# Mutating a minibinder against the acetylase RimI

The target is the ribosomal protein S18 acetylase RimI from Deinococcus, and the binder is an 82-residue minibinder.

Target sequence: MPEIRPITPEDAALALPALRELRPAAPQTESVEALTAHLLAVEREGYRLAGSFEAGRTGAAAVTGYRTFTVLAFGQMLYVDDLSTLPDARGKGHARALLRWLEGEARRMGCLGLHLDSGVGSARFTAHRLYLSAGMNITAHHFEKELE

Starting binder sequence: MTEEEAYRRLSRLEYAYDRAYQRQQASSDPEEIARLQAEMDAIVAQMYALFEFLMERNPEAFDEWIEVDSDDFEEFLDRLRQ

Here is the predicted structure of the unmutated complex.
């Protein structure tokens, strides 16, 4: 039975391995100090972390980063920025438990929906399976433009 | 339909969705874009039905499958036969 609980910026060390797994190129995951500084900076944007913990492991086996915001199109929603499970902890239900926990948090906060974006291509099929099997639907296109 | 047949169908649906998505992204024809969206929606509806079938019959295998990479898929299917 994994334990799921919030991770504060002061406890960034517990989340770093799982976040580095997901975002290895990000300068903010190069060290505990860099991650801590990032988490403090984005806290005012409402970004929060939670971890899934298992017996015999000090840090989180899986981590989710999320935030809430309100838009005219959807009302208040919980948005999942990051969801990552350490390779040696995969297949044990951590990511699914975190997603269920996020649904509960969204309901507790009065959100009308749970939202995320996931990349395309076969490298992301496992993530897509998780989201679709949790009852999420694909309802919109993501458009982006890199600015010079 | 066996569990193996269902997982093989899910695999084909994943790739079919990806191909339809890529064609849609490359199109500027509104009618083609709408047709591809309907195709993608139909693919997802089939996936939901297969999820229900598989979760009812063997939820532990289904939870494993979620994280099985393409390189490990045939080995996963072999384990189902045991």
């Amino acid at each position: 039975m994994p334990e799921i609980r919030p991770i504060t910026p002061e406890d960034a060390a517990l989340a770093l391995p799982a976040l580095r797994e997901l975002r290895p190129a990000a300068p903010q995951t190069e060290s505990v100090e860099a991650l801590t500084a990032h988490l403090l900076a984005v806290e005012r944007e409402g970004y929060r972390l939670a971890g899934s913990f298992e017996a015999g492991r000090t840090g989180a086996a899986a981590v989710t980063g999320y935030r809430t915001f309100t838009v005219l199109a959807f009302g208040q929603m919980l948005y999942v920025d990051d969801l990552s499970t350490l390779p040696d902890a995969r297949g044990k239900g951590h990511a699914r438990a975190l997603l269920r926990w996020l649904e509960g948090e969204a309901r507790r906060m009065g959100c009308l929906g749970l939202h995320l974006d996931s990349g395309v291509g076969s490298a992301r099929f496992t993530a897509h399976r998780l989201y679709l099997s949790a009852g999420m639907n694909i309802t919109a296109h993501h458009f982006e433009k890199e600015l010079e | 339909m066996t569990e193996e047949e269902a997982y093989r169908r899910l695999s084909r649906l994943e790739y079919a969705y990806d191909r339809a998505y890529q064609r849609q992204q490359a199109s500027s024809d509104p009618e083609e874009i709408a047709r591809l969206q309907a195709e993608m929606d139909a693919i997802v509806a089939q996936m939901y039905a297969l999820f229900e079938f598989l979760m009812e019959r063997n939820p532990e295998a289904f939870d494993e499958w979620i994280e099985v990479d393409s390189d490990d898929f045939e080995e996963f299917l072999d384990r189902l036969r045991q």

The site includes a target helix bearing F125, R129, L130, L132 and S133, the loops on either side of it, and a separate stretch from R90 to R96. Three binder helices and a loop face this mixture of hydrophobic and basic side chains.

All structures and effects on binding described here are computed, not measured. Each trial mutates the parent sequence, meaning the best design so far.

## Trial 1: Y17D/Q37S/M55Q/V68L

Due to Y17D/Q37S/M55Q/V68L, the predicted interaction is undermined, and the parent sequence stays. In the parent, binder Y17 rests against target I138, Q37 hydrogen-bonds to target H141, M55 grazes target R96, and the V68 backbone bonds to target R129. The variant cannot be placed reliably, so its contacts offer no explanation.

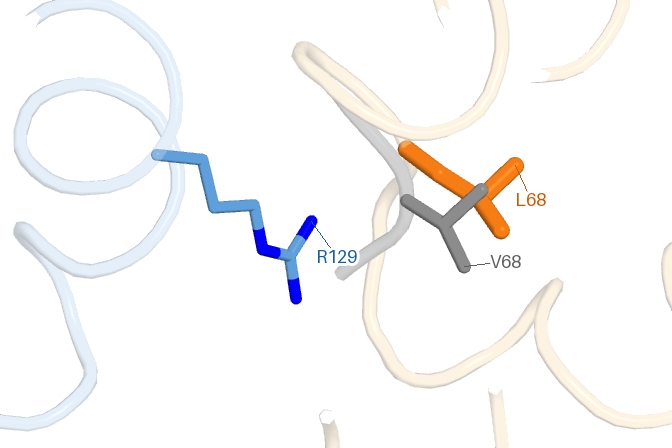
Binder V68L beside target R129, with the old side chain gray, the new one orange and the target blue. Here and below, any dashes link polar atoms that lie close in one sampled model; the text counts only contacts that most of the models share.

## Trial 2: Y15W/D18L/I66L/S70P

Judged against the parent sequence, the Y15W/D18L/I66L/S70P variant's modelled hold is firmer, and all four mutations are carried forward. In binder helix 1, W15 keeps the tyrosine's contacts with target S122 and F125. Binder L18 trades a hydrogen bond to the target's G121 backbone for packing there, and still meets target F125.

Binder L66 stays against target R129 and L130 but loses a backbone hydrogen bond, while P70 reaches target F125 where serine had no steady partner. More nonpolar cover for that aromatic ring plausibly helps, though no single mutation can be credited.

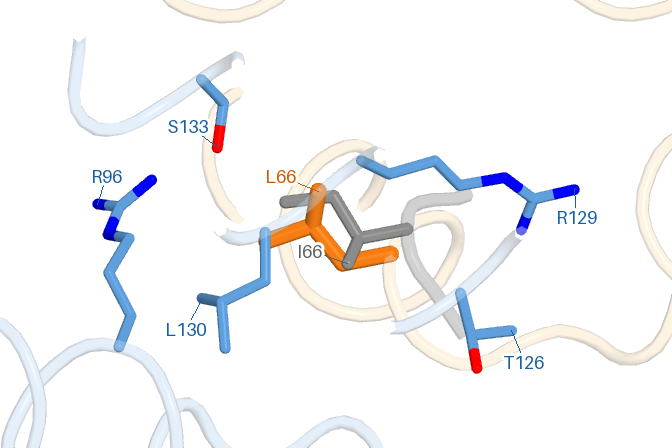
Binder I66L among target R96, T126, R129, L130 and S133.

## Trial 3: E14D/Y48L/D63P/E64R

The effect of E14D/Y48L/D63P/E64R is sharply reduced predicted engagement, so the set is dropped. No dependable pose emerges. The parent has salt bridges from binder E14 to target R129 and from D63 to target R96, plus hydrogen bonds from Y48 to target M136 and N137. A shorter acid, a proline and a leucine could each disrupt these polar links.

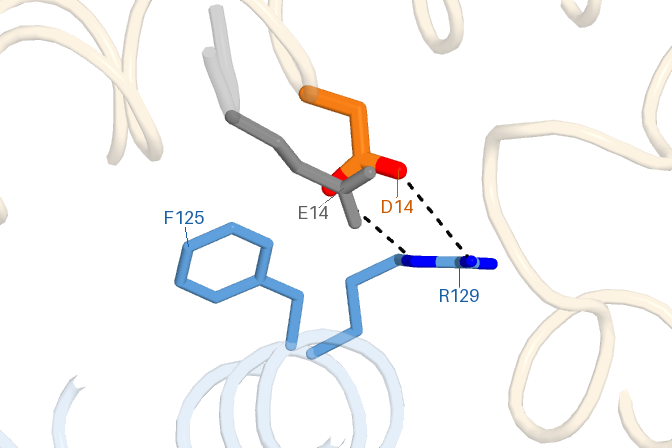
Binder E14D beside target F125 and R129.

## Trial 4: E64R

Introduced alone, E64R leaves predicted affinity about the same, and the parent sequence is retained. Either side chain in this helix 3 position only brushes target G91. That tolerance suggests the loss in trial 3 involves its other mutations.

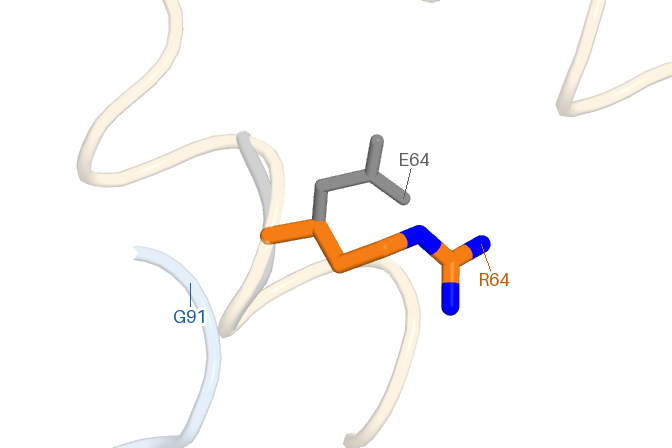
Binder E64R near target G91.

## Trial 5: E14D/F51W/L66P/E67D

Against the parent sequence, E14D/F51W/L66P/E67D loses heavily on predicted affinity and is discarded. It shortens the acids that meet target R129 and R90, enlarges the ring lying against target L132 and S133, and puts proline, a common helix breaker, into binder helix 3. Without a trustworthy pose, the cause stays open.

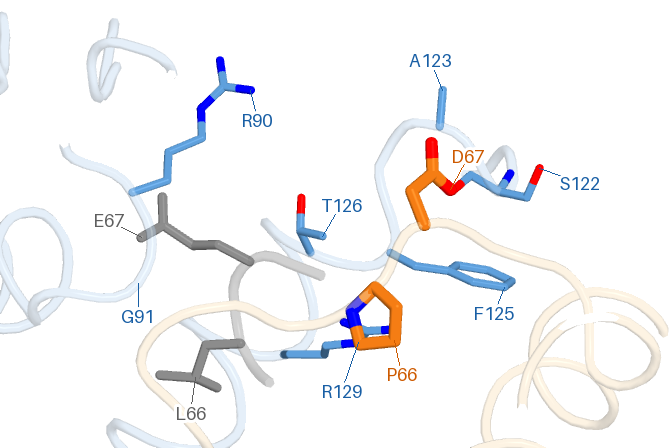
Binder E67D and L66P, overlaid on the parent's pose, near target R90, G91, F125 and R129.

## Trial 6: Q37Y/F51N/W65E/V68Y

Due to Q37Y/F51N/W65E/V68Y, the computed interaction is severely undermined, and the parent stands. Polar residues replace two binder aromatics: F51, against target L132 and S133, and W65, against target R129. Lost packing is a reasonable guess, but the variant has no reliable placement, and the new tyrosines may also matter.

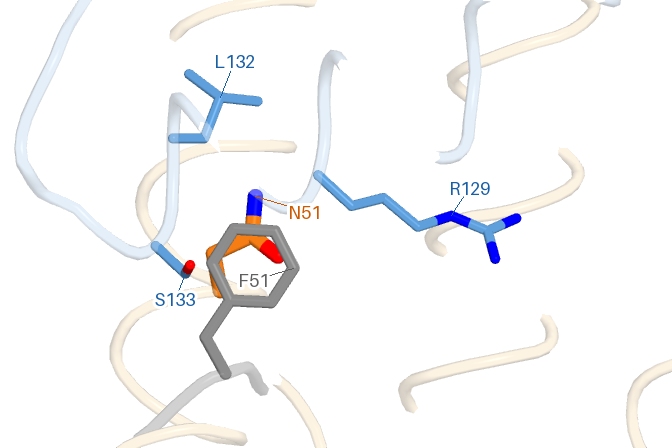
Binder F51N with target R129, L132 and S133.

## Trial 7: M47W/L66F

Judged against the parent sequence, the M47W/L66F variant's predicted hold is far looser, so neither mutation is kept. Binder M47 normally touches target L132, and L66 sits against target R129 and L130. Bulky rings may crowd these spots, although the modelled complex is too uncertain to show it.

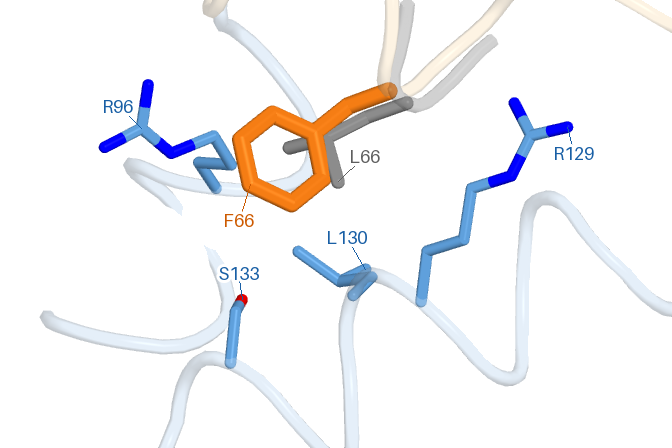
Binder L66F among target R96, R129, L130 and S133.

## Trial 8: Y21F/W65A/E67T/P70W

With Y21F/W65A/E67T/P70W, predicted engagement is reduced, and the parent remains. Binder F21 still meets target V120. Binder A65 keeps its backbone bond to target R129 but gives up the tryptophan's packing, and T67 touches target R90 without bonding to target G91. Binder M47 also leaves target L132. These losses seemingly outweigh new contacts from binder W70 and F51 to target R129.

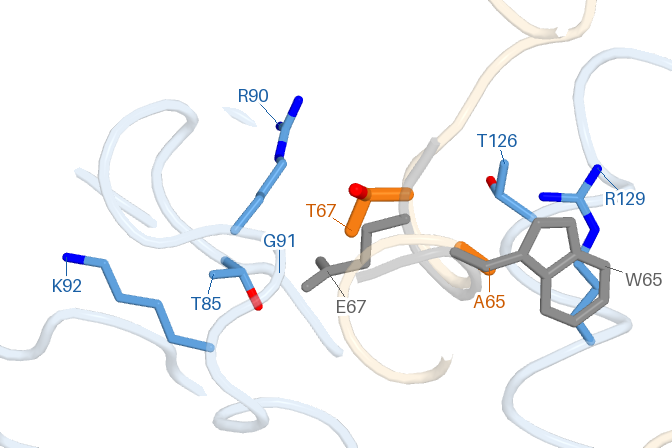
Binder E67T and W65A near target R90, G91 and R129.

## Trial 9: V44S/F51Y/D63A/E67T

Introduced together, V44S/F51Y/D63A/E67T badly compromise predicted affinity and are set aside. Alanine cannot make binder D63's salt bridge to target R96, threonine may again miss target G91, and the other mutations add hydroxyls near hydrophobic target L132. These remain possibilities, since no convincing pose is found.

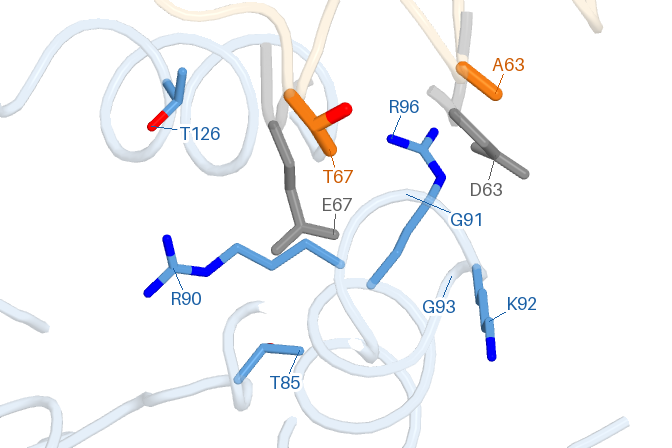
Binder E67T and D63A near target R90, G91 and R96.

## Trial 10: W15Y/V44I/L66M/E67D

Against the parent sequence, W15Y/V44I/L66M/E67D loses on predicted affinity and is not adopted. Binder Y15 and M66 keep their predecessors' partners, D67 retains the bond to target G91, and I44 settles against target L132. Binder Q24 even gains a hydrogen bond to target H141. The contacts do not explain the decline.

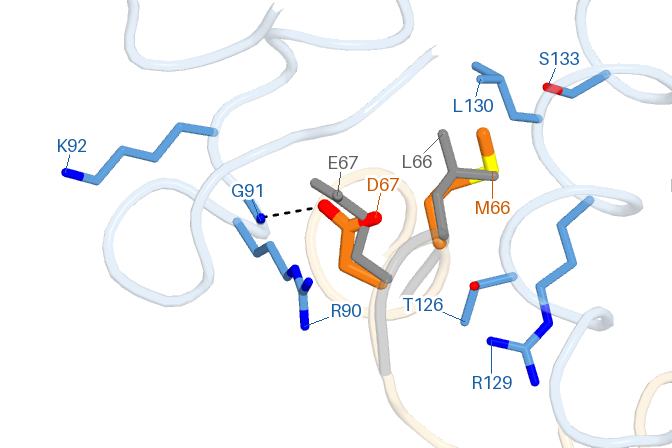
Binder E67D and L66M with target R90, G91, R129 and L130.

## Trial 11: Y21F/Q24Y/L66R/E67F

Due to Y21F/Q24Y/L66R/E67F, the predicted interaction is greatly weakened, leaving the parent in place. Arginine replaces the binder leucine beside target R129, and phenylalanine replaces the acid beside target R90. A more positive helix 3 may suit this basic surface poorly, but there is no credible pose to check.

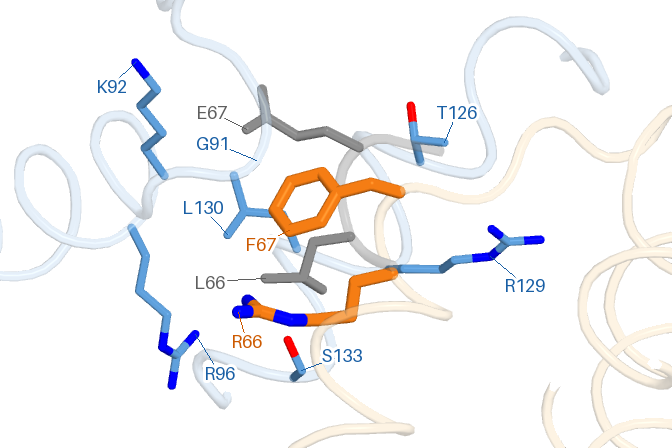
Binder E67F and L66R near target G91, R96, R129 and L130.

## Trial 12: E14I

Judged against the parent sequence, the E14I variant's modelled hold is looser, so glutamate stays. Isoleucine still touches target F125 and R129 and adds target L132, but the salt bridge to R129 disappears. Other contacts shift: binder Y17 gains a bond to the target's I138 backbone, while Y21 leaves target V120. Extra hydrophobic contact apparently cannot replace the charge pair.

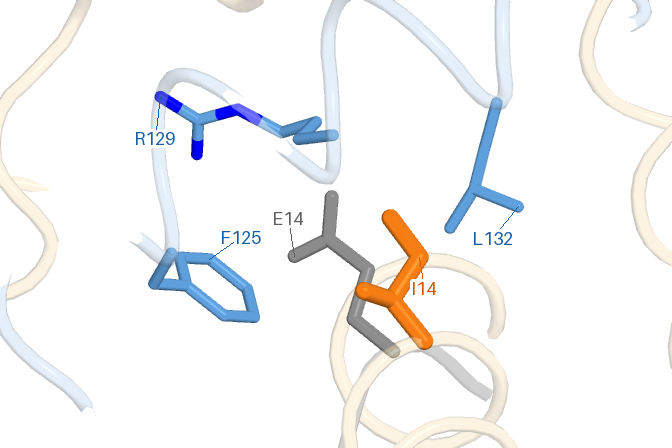
Binder E14I with target F125, R129 and L132, the parent overlaid on the new pose.

## Trial 13: L18V/P70D

With L18V/P70D, predicted engagement is comparable, and the parent sequence is kept. Binder V18 meets target G121 and F125 as leucine does. Binder D70 lets go of target F125, and M47 loses target L132. The proline contact therefore looks dispensable, at least in this pairing.

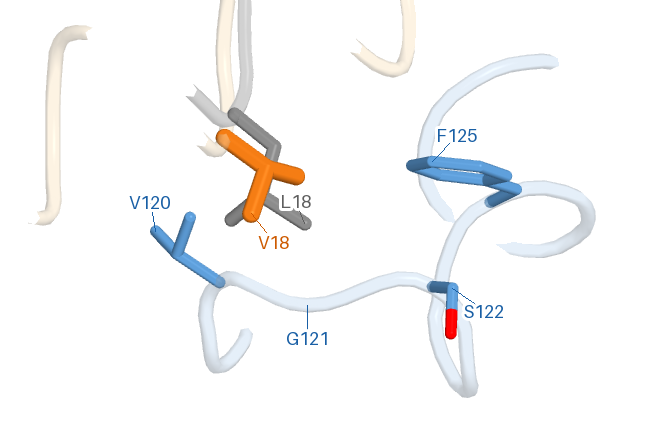
Binder L18V beside target V120, G121, S122 and F125.

## Trial 14: F51T

Introduced into binder helix 2, F51T compromises predicted affinity and is dropped. Threonine keeps target S133 but no longer reaches target L132. Binder M55 picks up a contact with target S133, which seems a poor substitute for an aromatic ring against leucine.

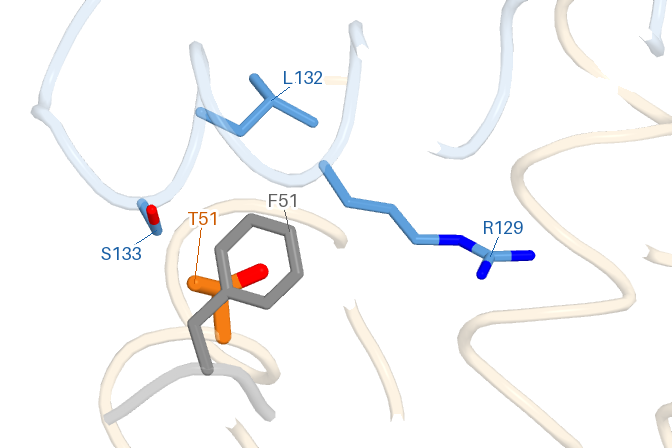
Binder F51T beside target R129, L132 and S133.

## Trial 15: F62H

Against the parent sequence, F62H loses on computed affinity, so phenylalanine remains. In helix 3, binder F62 lies against target S133, whereas histidine hardly reaches it. The smaller, more polar ring probably fills this space less well.

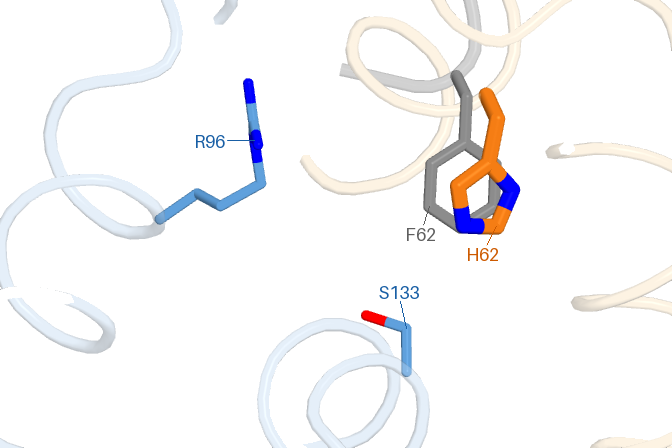
Binder F62H near target R96 and S133.

## Trial 16: Y48K

Due to Y48K, the predicted interaction is reinforced, and this helix 2 mutation joins the parent sequence. Like tyrosine, lysine lies against target L132 and hydrogen-bonds to target N137 and the M136 backbone, a role suited to its nonpolar stem and polar tip. Binder L66 meanwhile loses target L130, so the contacts alone do not account for the gain.

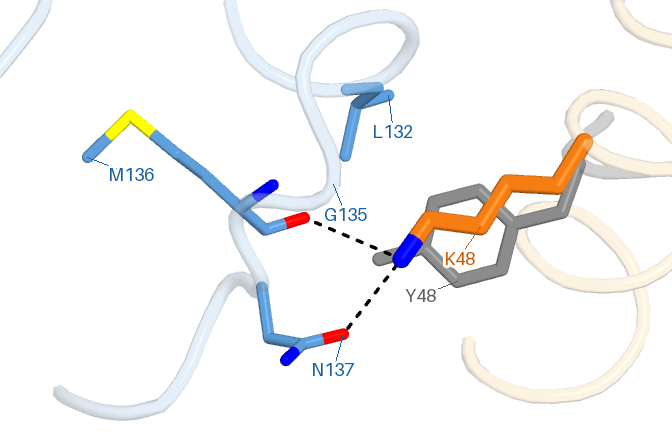
Binder Y48K with target L132, G135, M136 and N137.

## Trial 17: E14M

Judged against the parent sequence, the E14M variant's predicted hold is much looser, and it is discarded. Methionine preserves packing with target F125 and R129 but forms no salt bridge. Binder K48 loses target L132 and P70 loses target F125, although binder L18 and L66 gain contacts. As with E14I, the missing negative charge is the likely cost.

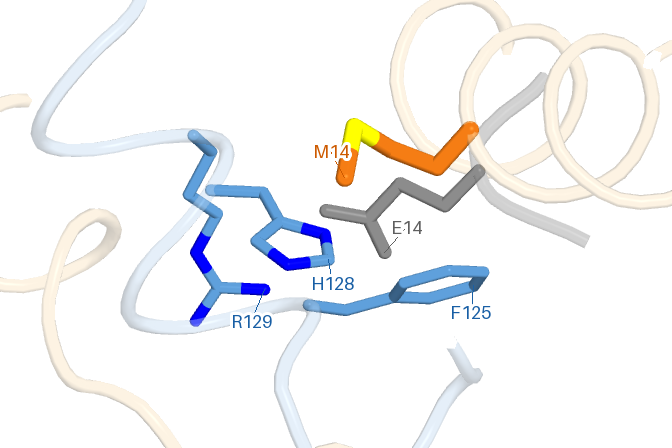
Binder E14M beside target F125, H128 and R129.

## Trial 18: M55D/D63E

The effect of M55D/D63E is improved predicted engagement, and both mutations are carried forward. Binder M55 only skims target R96, whereas D55 forms a salt bridge with it. Binder E63 preserves its position's bridge to that arginine and also reaches target K92 and G93. Binder F62 and L66 now touch target R96 too. Pairing the arginine with two acids plausibly helps, though neither mutation is tested alone.

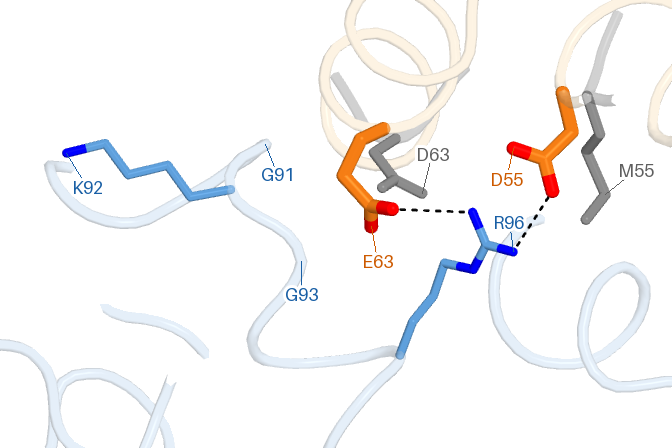
Binder D63E and M55D with target G91, K92, G93 and R96.

## The resulting design

The best design carries Y15W/D18L/Y48K/M55D/D63E/I66L/S70P. It is predicted to bind far better than the starting design, with a confidently modelled interface.

Final binder sequence: MTEEEAYRRLSRLEWAYLRAYQRQQASSDPEEIARLQAEMDAIVAQMKALFEFLDERNPEAFEEWLEVDPDDFEEFLDRLRQ

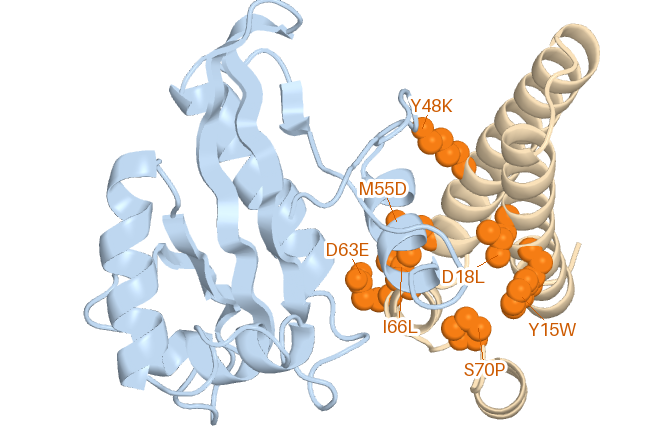
The final complex, with the target pale blue, the binder pale orange and side chains that differ from the start as orange spheres.

## What this target wants from a binder

The predictions favor acids facing the target's arginines: glutamate at binder position 14 for target R129, and the binder pair D55 and E63 for target R96. Binder E67 bonds to the target's G91 backbone, and every variant replacing it fares worse, though always with other mutations present.

Around these charges, the predictions favor well-fitted nonpolar packing. Phenylalanine is preferred at binder positions 51 and 62, over the target's L132 and S133 patch, while binder W65 and L66 lie against target R129. Binder W15, L18 and P70 cover target F125 and arrive as part of a favorable group, with some latitude at 18 and 70. At binder position 48, lysine is favored over tyrosine for the site at target M136 and N137.

The clearest things to avoid are a hydrophobic residue at binder position 14 and smaller, more polar ones at 51 or 62. Combined mutations also argue, less directly, against proline in helix 3, removing binder W65, and aromatic or positive side chains at position 66.